A nanobody against the Pseudomonas bleomycin resistance protein

The target is the bleomycin resistance protein from Pseudomonas: MHYNQLVPELNITNLAESLSFYTAILGFEIKYQRTNPDFAFLELNGAQLMLEEIQPDSWLMGELVRPFGRGMNLSIECPDLAAIAANIHASGIALFEELHEAWYATDDGEFGQRQLLVADPDGYLLRLTEEIGKRPLA

The starting binder is this nanobody, numbered sequentially along its chain, as is the target: EVKLVESGGGLVQPGGSLRLSCAASGSSSNILSFGWYRQTPGKQRDLVADIFGGISPLYGDSVKGRFTISRDNTKNTVYLQMNSLKPEDTAVYYCYGFFAREGEYWGQGTQVTVSS

Predicted structure:
Amino acid sequence: MHYNQLVPELNITNLAESLSFYTAILGFEIKYQRTNPDFAFLELNGAQLMLEEIQPDSWLMGELVRPFGRGMNLSIECPDLAAIAANIHASGIALFEELHEAWYATDDGEFGQRQLLVADPDGYLLRLTEEIGKRPLA
Amino acid sequence: EVKLVESGGGLVQPGGSLRLSCAASGSSSNILSFGWYRQTPGKQRDLVADIFGGISPLYGDSVKGRFTISRDNTKNTVYLQMNSLKPEDTAVYYCYGFFAREGEYWGQGTQVTVSS
């Protein structure tokens, strides 16, 4: 099993509910699971996440009030963002930000991506992106 | 302005029931988290129940099976049905809402007293 240099671990309230979101809606693959506590290691397009159900001895910096993970978001490059957006809409989950296009200045032009923002079942904010490509300086 | 207005608290005998309501007003943005916390003097605030994103409710361990949270999106109102009340449920109950654009808001609290 290859681990990325940085792998976020999200403390969550219900693994079954979180797995339904990350796998069925977002297309993550479960690489492995454990129990005691309930835990899953997920991967999508090289991005890796760990999900662990909160226990009395969990490493928490303080009280958790939903939405969890305030002050951060996870940016995840996705190969087919339009398909993911359709899954989210079909599920009835509201987006934090709708799918939109953004262009950034580079040395020789602009770099573009599509992105949307969605909260997971505990409120962890995900910024899902798909590279559009480059265009020349105007 | 965003407001959360609680109602339904009061005095009840052990084994009794109460229903709390909390109405949200002053925002058109989605309410991502909507629910109830409680606090007794000298103790930390505890989760009672919370609905996030319209998904399965989350309950505090001490109230599971006795309390039920529900949400009426047409009235922007969350309800807490409290059954089989015990003296240890005595607390100030605070409505909590997290609005997508405005952030978190707390109600002023309603007292629930369970006295034998």
């Amino acid at each position: 099993m290859h681990y990325n240099q940085l792998v976020p671990e999200l403390n969550i309230t219900n693994l079954a509910e979180s797995l339904s979101f990350y796998t069925a809606i977002l297309g993550f693959e479960i690489k492995y699971q454990r129990t005691n506590p309930d835990f899953a290691f997920l991967e999508l397009n090289g991005a890796q996440l760990m999900l662990e159900e909160i226990q009395p001895d969990s490493w928490l910096m303080g009280e958790l009030v939903r939405p969890f993970g305030r002050g951060m978001n996870l940016s995840i490059e996705c190969p087919d963002l339009a398909a993911i957006a359709a899954n989210i809409h079909a599920s009835g989950i509201a987006l934090f930000e709708e799918l939109h296009e953004a262009w950034y200045a580079t040395d020789d032009g602009e770099f573009g991506q599509r992105q949307l923002l969605v909260a997971d079942p505990d409120g962890y904010l995900l910024r899902l992106t798909e590279e559009i490509g480059k265009r020349p300086l105007a | 302005e965003v407001k959360l207005v609680e109602s339904g608290g009061g005095l009840v005998q052990p084994g009794g029931s109460l229903r709390l309501s909390c109405a949200a007003s002053g925002s058109s943005s989605n309410i991502l988290s909507f629910g109830w916390y409680r606090q007794t003097p000298g103790k930390q605030r505890d989760l009672v129940a919370d609905i996030f994103g319209g998904i399965s409710p989350l309950y505090g361990d001490s109230v599971k099976g006795r309390f039920t949270i529900s949400r009426d999106n047409t009235k922007n109102t969350v309800y807490l049905q409290m059954n089989s009340l015990k003296p240890e449920d005595t607390a100030v109950y605070y409505c909590y809402g997290f609005f997508a654009r405005e952030g978190e808001y707390w109600g002023q609290g309603t007292q629930v007293t369970v006295s034998s």

All structures and effects described here are predictions from a structural model, plausible but untested by experiment.

What happens with Asp50Phe/Glu104Gln? The binder's Asp50, in CDR2, forms a salt bridge with target Arg66, and Glu104, in CDR3, forms one with target Arg70.

Prediction: The step is computed to be strongly unfavorable, and the starting design remains the incumbent. No reliable pose emerges. Removing both negative charges probably leaves the arginines without partners, though the swaps cannot be judged separately.

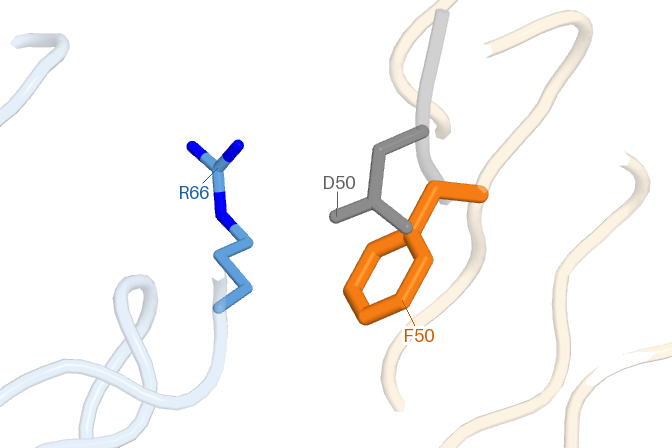
Asp50Phe beside target Arg66, with the old side chain gray, the new one orange and target residues blue. The close-ups each come from a single predicted structure, whose polar contacts are dashed; some don't hold up in repeat predictions, and the text doesn't count them.

Next, what does Ser56Arg do? This CDR2 serine hydrogen-bonds through its backbone to target Glu17.

Prediction: Predicted affinity is much lower. The arginine only grazes Glu17, and the binder's Arg45 loses its salt bridge to target Glu63, although binder Ala100 gains contact with target Phe96. Despite its complementary charge, arginine may be too bulky to keep the backbone in place.

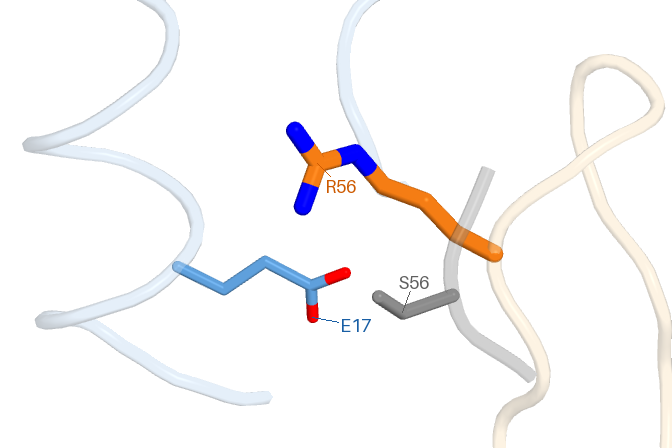
Ser56Arg near target Glu17, with the old binder overlaid on the new pose.

How does Asp50Glu/Tyr96Asp fare? Asp50 pairs with target Arg66, while Tyr96 in CDR3 lies against target Val65 and hydrogen-bonds to Arg70 and the Arg66 backbone.

Prediction: This pair is computed to be unfavorable. Glu50 touches Arg66 without a salt bridge, and Asp96 finds no stable partner. The binder shifts toward target Leu95 and Phe96 and away from Val65 and Glu63. Reach seems to matter as well as charge.

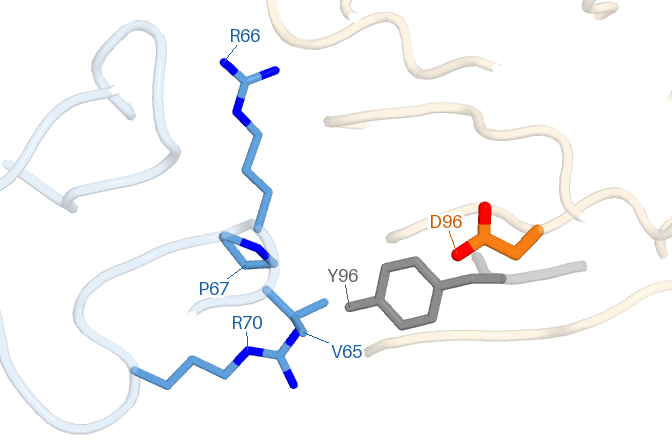
Tyr96Asp with target Val65, Arg66, Pro67 and Arg70.

What about Tyr96Phe/Arg101Tyr? Tyr96 is hydrogen-bonded to target Arg66 and Arg70, and Arg101, also in CDR3, forms a salt bridge with target Glu97.

Prediction: The predicted affinity is lower. The binder's new Phe96 retains Val65 but, lacking a hydroxyl, loses the hydrogen bonds. Tyr101 meets the target's Phe96 and hydrogen-bonds to Glu97. The missing hydroxyl or the lost charge pair could be responsible.

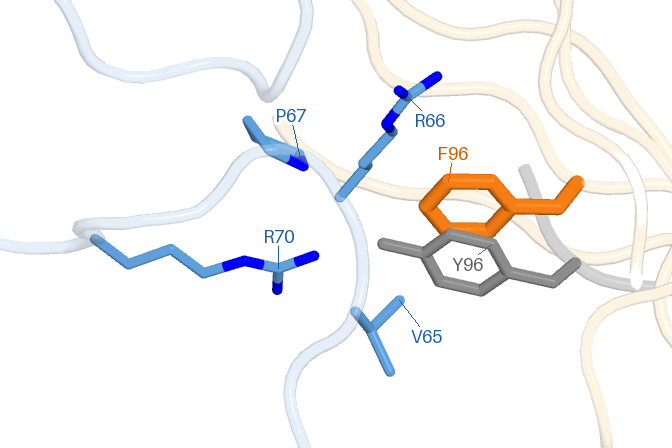
Tyr96Phe with target Val65, Arg66, Pro67 and Arg70.

What follows from Ile55Phe? This CDR2 isoleucine only brushes target Glu17.

Prediction: Predicted affinity is higher, and this design becomes the incumbent. Phe55 nestles against target Glu17, Phe21, Ile93, Asp120 and Pro121. The ring probably fills a partly hydrophobic hollow that isoleucine leaves open.

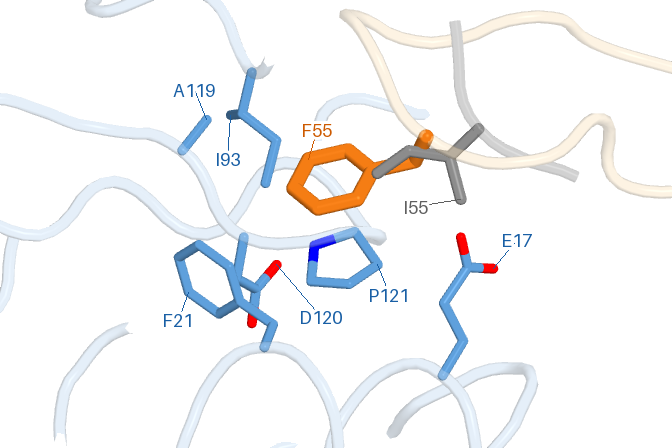
Ile55Phe among target Glu17, Phe21, Ile93, Asp120 and Pro121.

How does the incumbent respond to Phe98Asp? This CDR3 ring rests on target Pro67 and Arg70.

Prediction: The swap is computed to be highly unfavorable. Asp98 holds no lasting contact, and the binder also lets go of target Val65 and Thr13. A broad ring apparently suits the proline and the arginine's flank better than a short acid does.

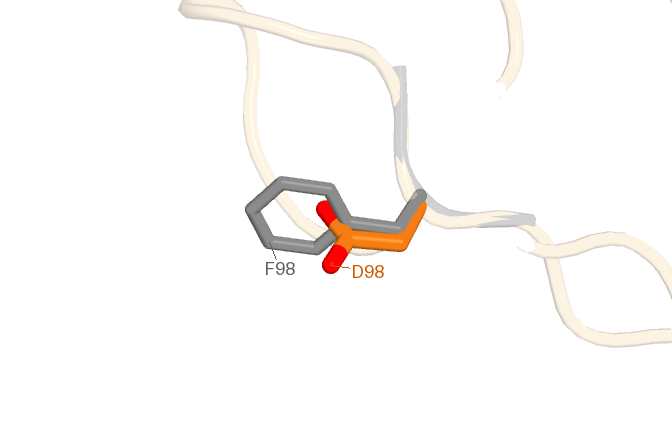
Phe98Asp, with the old binder overlaid on the new pose and no target residue near enough to draw.

And Phe52Ile/Phe55Pro? In CDR2, Phe52 contacts target Arg66, Pro67, Ala119 and Gly123, while Phe55 occupies the hollow by Phe21 and Ile93.

Prediction: Predicted affinity is far lower, and the model cannot place the binder with confidence. Proline probably empties the hollow and may distort the loop, but the isoleucine could contribute too.

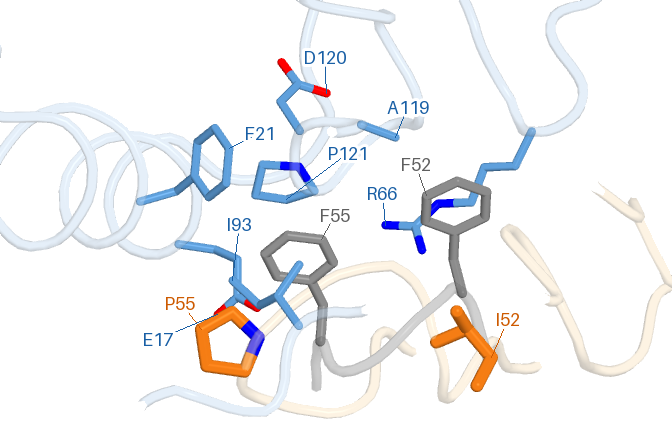
Phe52Ile/Phe55Pro with target Glu17, Phe21, Arg66, Ile93 and Pro121.

What comes of Gly54Asn/Leu58Ser, both in CDR2? Gly54 skims target Gly92 and Ile93, and Leu58 leans on target Thr13 and Arg66.

Prediction: Predicted affinity is essentially unchanged, so the incumbent stays. Asn54 touches Gly92 and hydrogen-bonds to its backbone, while Ser58 almost loses contact. A gain and a loss may cancel, or both may be minor.

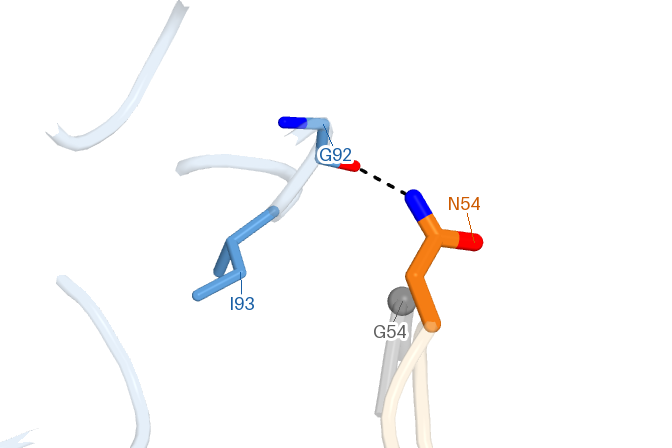
Gly54Asn beside target Gly92 and Ile93.

Now, what of Gly54Ile/Phe98Tyr? Gly54 has little contact with target Gly92 and Ile93, and Phe98 covers target Pro67 and Arg70.

Prediction: The step is computed to be favorable, and both swaps enter the incumbent. Ile54 packs against Gly92 and Ile93, while Tyr98 keeps the old ring's partners. The added nonpolar contact is a plausible cause, though neither swap is tested alone.

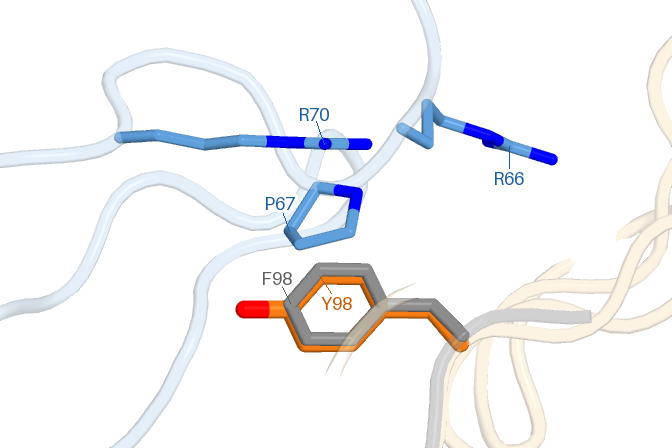
Phe98Tyr with target Arg66, Pro67 and Arg70.

Where does Ser33Val/Phe52Leu lead? Ser33, in CDR1, now only grazes target Arg66, and Phe52 touches target Arg66, Pro67, Ala119, Pro121 and Gly123.

Prediction: Predicted affinity is higher, making this the new incumbent. Val33 meets Arg66 and Pro67, and Leu52 sits against Arg66, Pro121 and Asp122. The binder's Leu32 gains target Pro67 and Ala119, and its Ala100 gains target Phe96, although the salt bridge to target Glu63 goes. The smaller residue at 52 may let a more hydrophobic CDR1 settle closer.

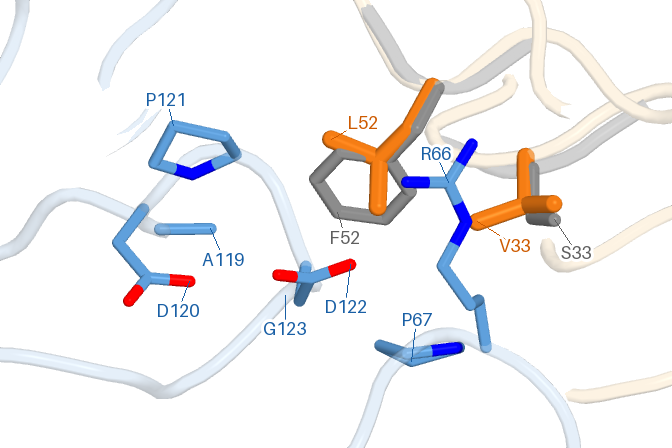
Ser33Val/Phe52Leu with target Arg66, Pro67, Ala119, Pro121 and Asp122.

What is the effect of Asp50Ala/Leu52Phe? Asp50 holds the salt bridge to target Arg66, and Leu52 contacts target Arg66, Pro121 and Asp122.

Prediction: The computed effect is strongly unfavorable. Ala50 has no stable contact, Phe52 touches Ala119 and Pro121 through Gly123 but misses Arg66, and CDR1 loses its hold on Pro67 and Ala119. Earlier incumbents tolerate Phe52, which casts suspicion on the lost salt bridge, though the ring may also crowd the binder's Val33.

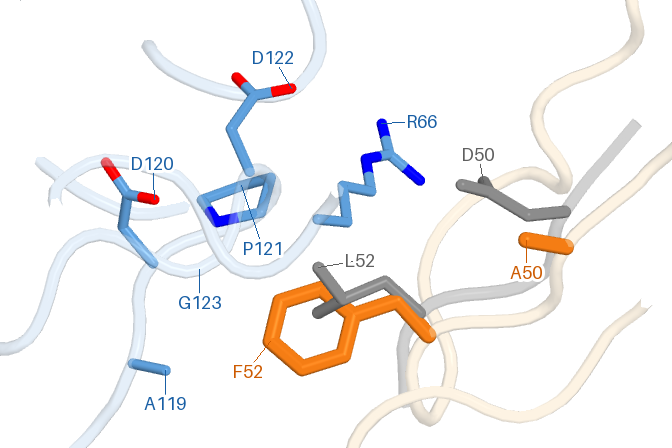
Asp50Ala/Leu52Phe with target Arg66, Ala119, Pro121, Asp122 and Gly123.

How about Ser29Ile/Ile54Val? Ser29, in CDR1, has no consistent partner, while Ile54 lies on target Gly92 and Ile93.

Prediction: The step is computed to be neutral and is not kept. Ile29 also stays clear of the target, and Val54 preserves the isoleucine's contacts, which probably explains why little changes.

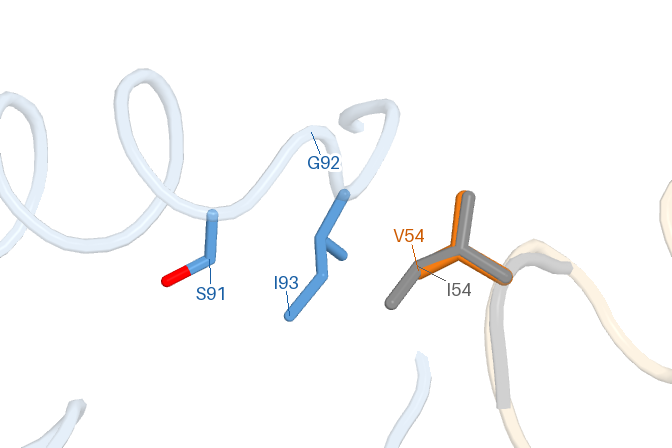
Ile54Val beside target Ser91, Gly92 and Ile93.

What does Asn30Thr/Tyr98Phe bring? Asn30, in CDR1, lightly touches target Ala94, and Tyr98 rests on target Pro67 and Arg70.

Prediction: Predicted affinity is about level, and the incumbent stands. Thr30 has no steady partner, while Phe98 packs as tyrosine does. The hydroxyl looks dispensable, hinting that Ile54 supplies the earlier gain from Gly54Ile/Phe98Tyr.

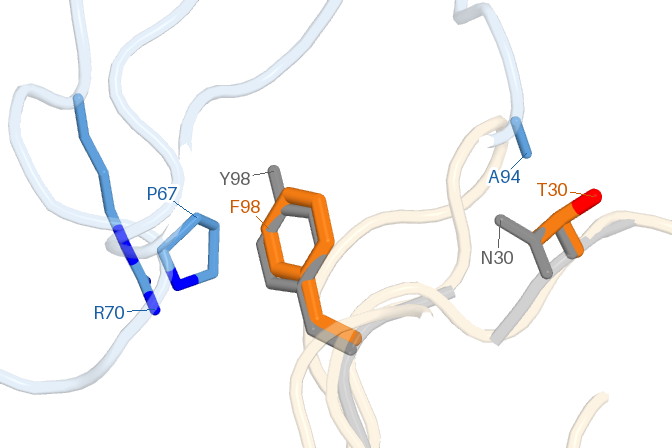
Asn30Thr/Tyr98Phe with target Pro67, Arg70 and Ala94.

What happens with Phe55Arg? The ring contacts target Glu17, Phe21, Ile93, Asp120 and Pro121.

Prediction: Here predicted affinity is lower. Arg55 keeps Ile93 and Pro121 and hydrogen-bonds to the Ala119 backbone, but leaves Phe21, and the binder's Ser56 loses its hydrogen bonds to Glu17. The salt bridge to target Glu63 returns without making up the difference. A flexible, charged chain probably fills this hollow less well than a ring.

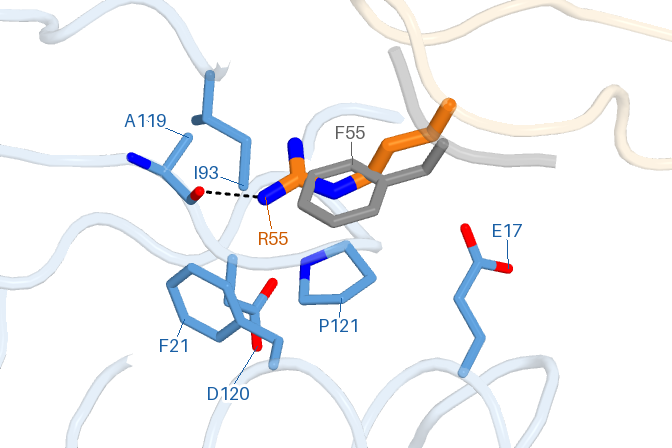
Phe55Arg among target Glu17, Phe21, Ile93, Ala119 and Pro121.

How does Phe55Trp/Leu58Phe compare? Phe55 sits in the hollow by target Phe21, and Leu58 touches target Thr13 and Arg66.

Prediction: There is no appreciable change in predicted affinity, so neither swap is retained. Trp55 keeps the old partners except Asp120, Phe58 keeps only Thr13, and the binder's Ile54 slips off target Gly92. The hollow seems to accept a larger ring without rewarding it.

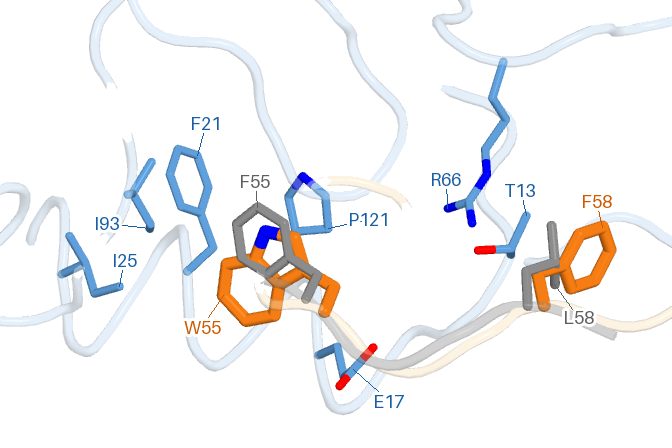
Phe55Trp/Leu58Phe with target Thr13, Glu17, Phe21, Arg66, Ile93 and Pro121.

What does Ile54Val do alone? The isoleucine packs against target Gly92 and Ile93.

Prediction: Predicted affinity is much the same, and the incumbent remains. Valine reaches the same residues, so isoleucine's extra carbon appears to add little.

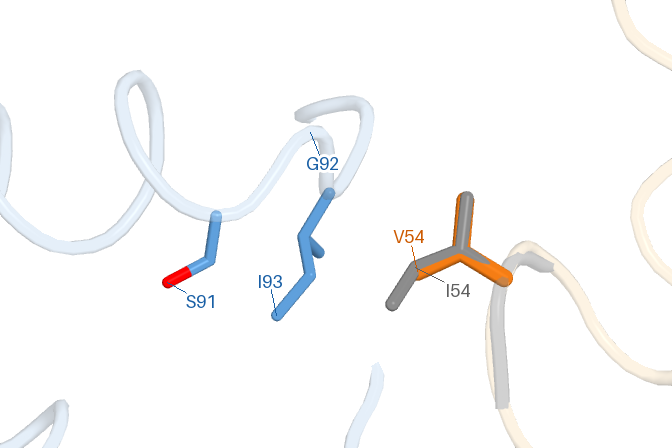
Ile54Val with target Ser91, Gly92 and Ile93.

The best design overall carries Ser33Val/Phe52Leu/Gly54Ile/Ile55Phe/Phe98Tyr and has a confidently modelled interface, with predicted affinity far higher than at the start: EVKLVESGGGLVQPGGSLRLSCAASGSSSNILVFGWYRQTPGKQRDLVADILGIFSPLYGDSVKGRFTISRDNTKNTVYLQMNSLKPEDTAVYYCYGYFAREGEYWGQGTQVTVSS

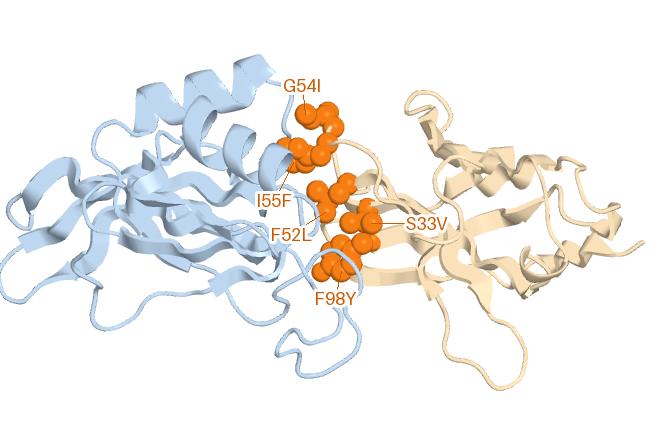
The final complex, with the target pale blue, the binder pale orange and side chains that differ from the start as orange spheres.

What, then, does this target want? The predictions favor an aromatic ring at binder position 55, against target Phe21, Ile93 and Pro121, flanked by isoleucine or valine at 54 and by Ser56, which hydrogen-bonds to target Glu17. Around the target loop from Val65 to Arg70, they favor Val33 together with Leu52, Tyr96 with its hydroxyl, and phenylalanine or tyrosine at 98. They also favor keeping Asp50 and Glu104 opposite target Arg66 and Arg70, although the evidence for these and for Tyr96 comes from paired swaps. Binder positions 29, 30 and 58 appear tolerant.

The changes to avoid, by these predictions, are arginine at 55 or 56, a short acid in place of the ring at 96 or 98, and combinations that remove Asp50 or put proline at 55. Charge pairs seem worth preserving where they already fit, while the computed gains come with added nonpolar packing.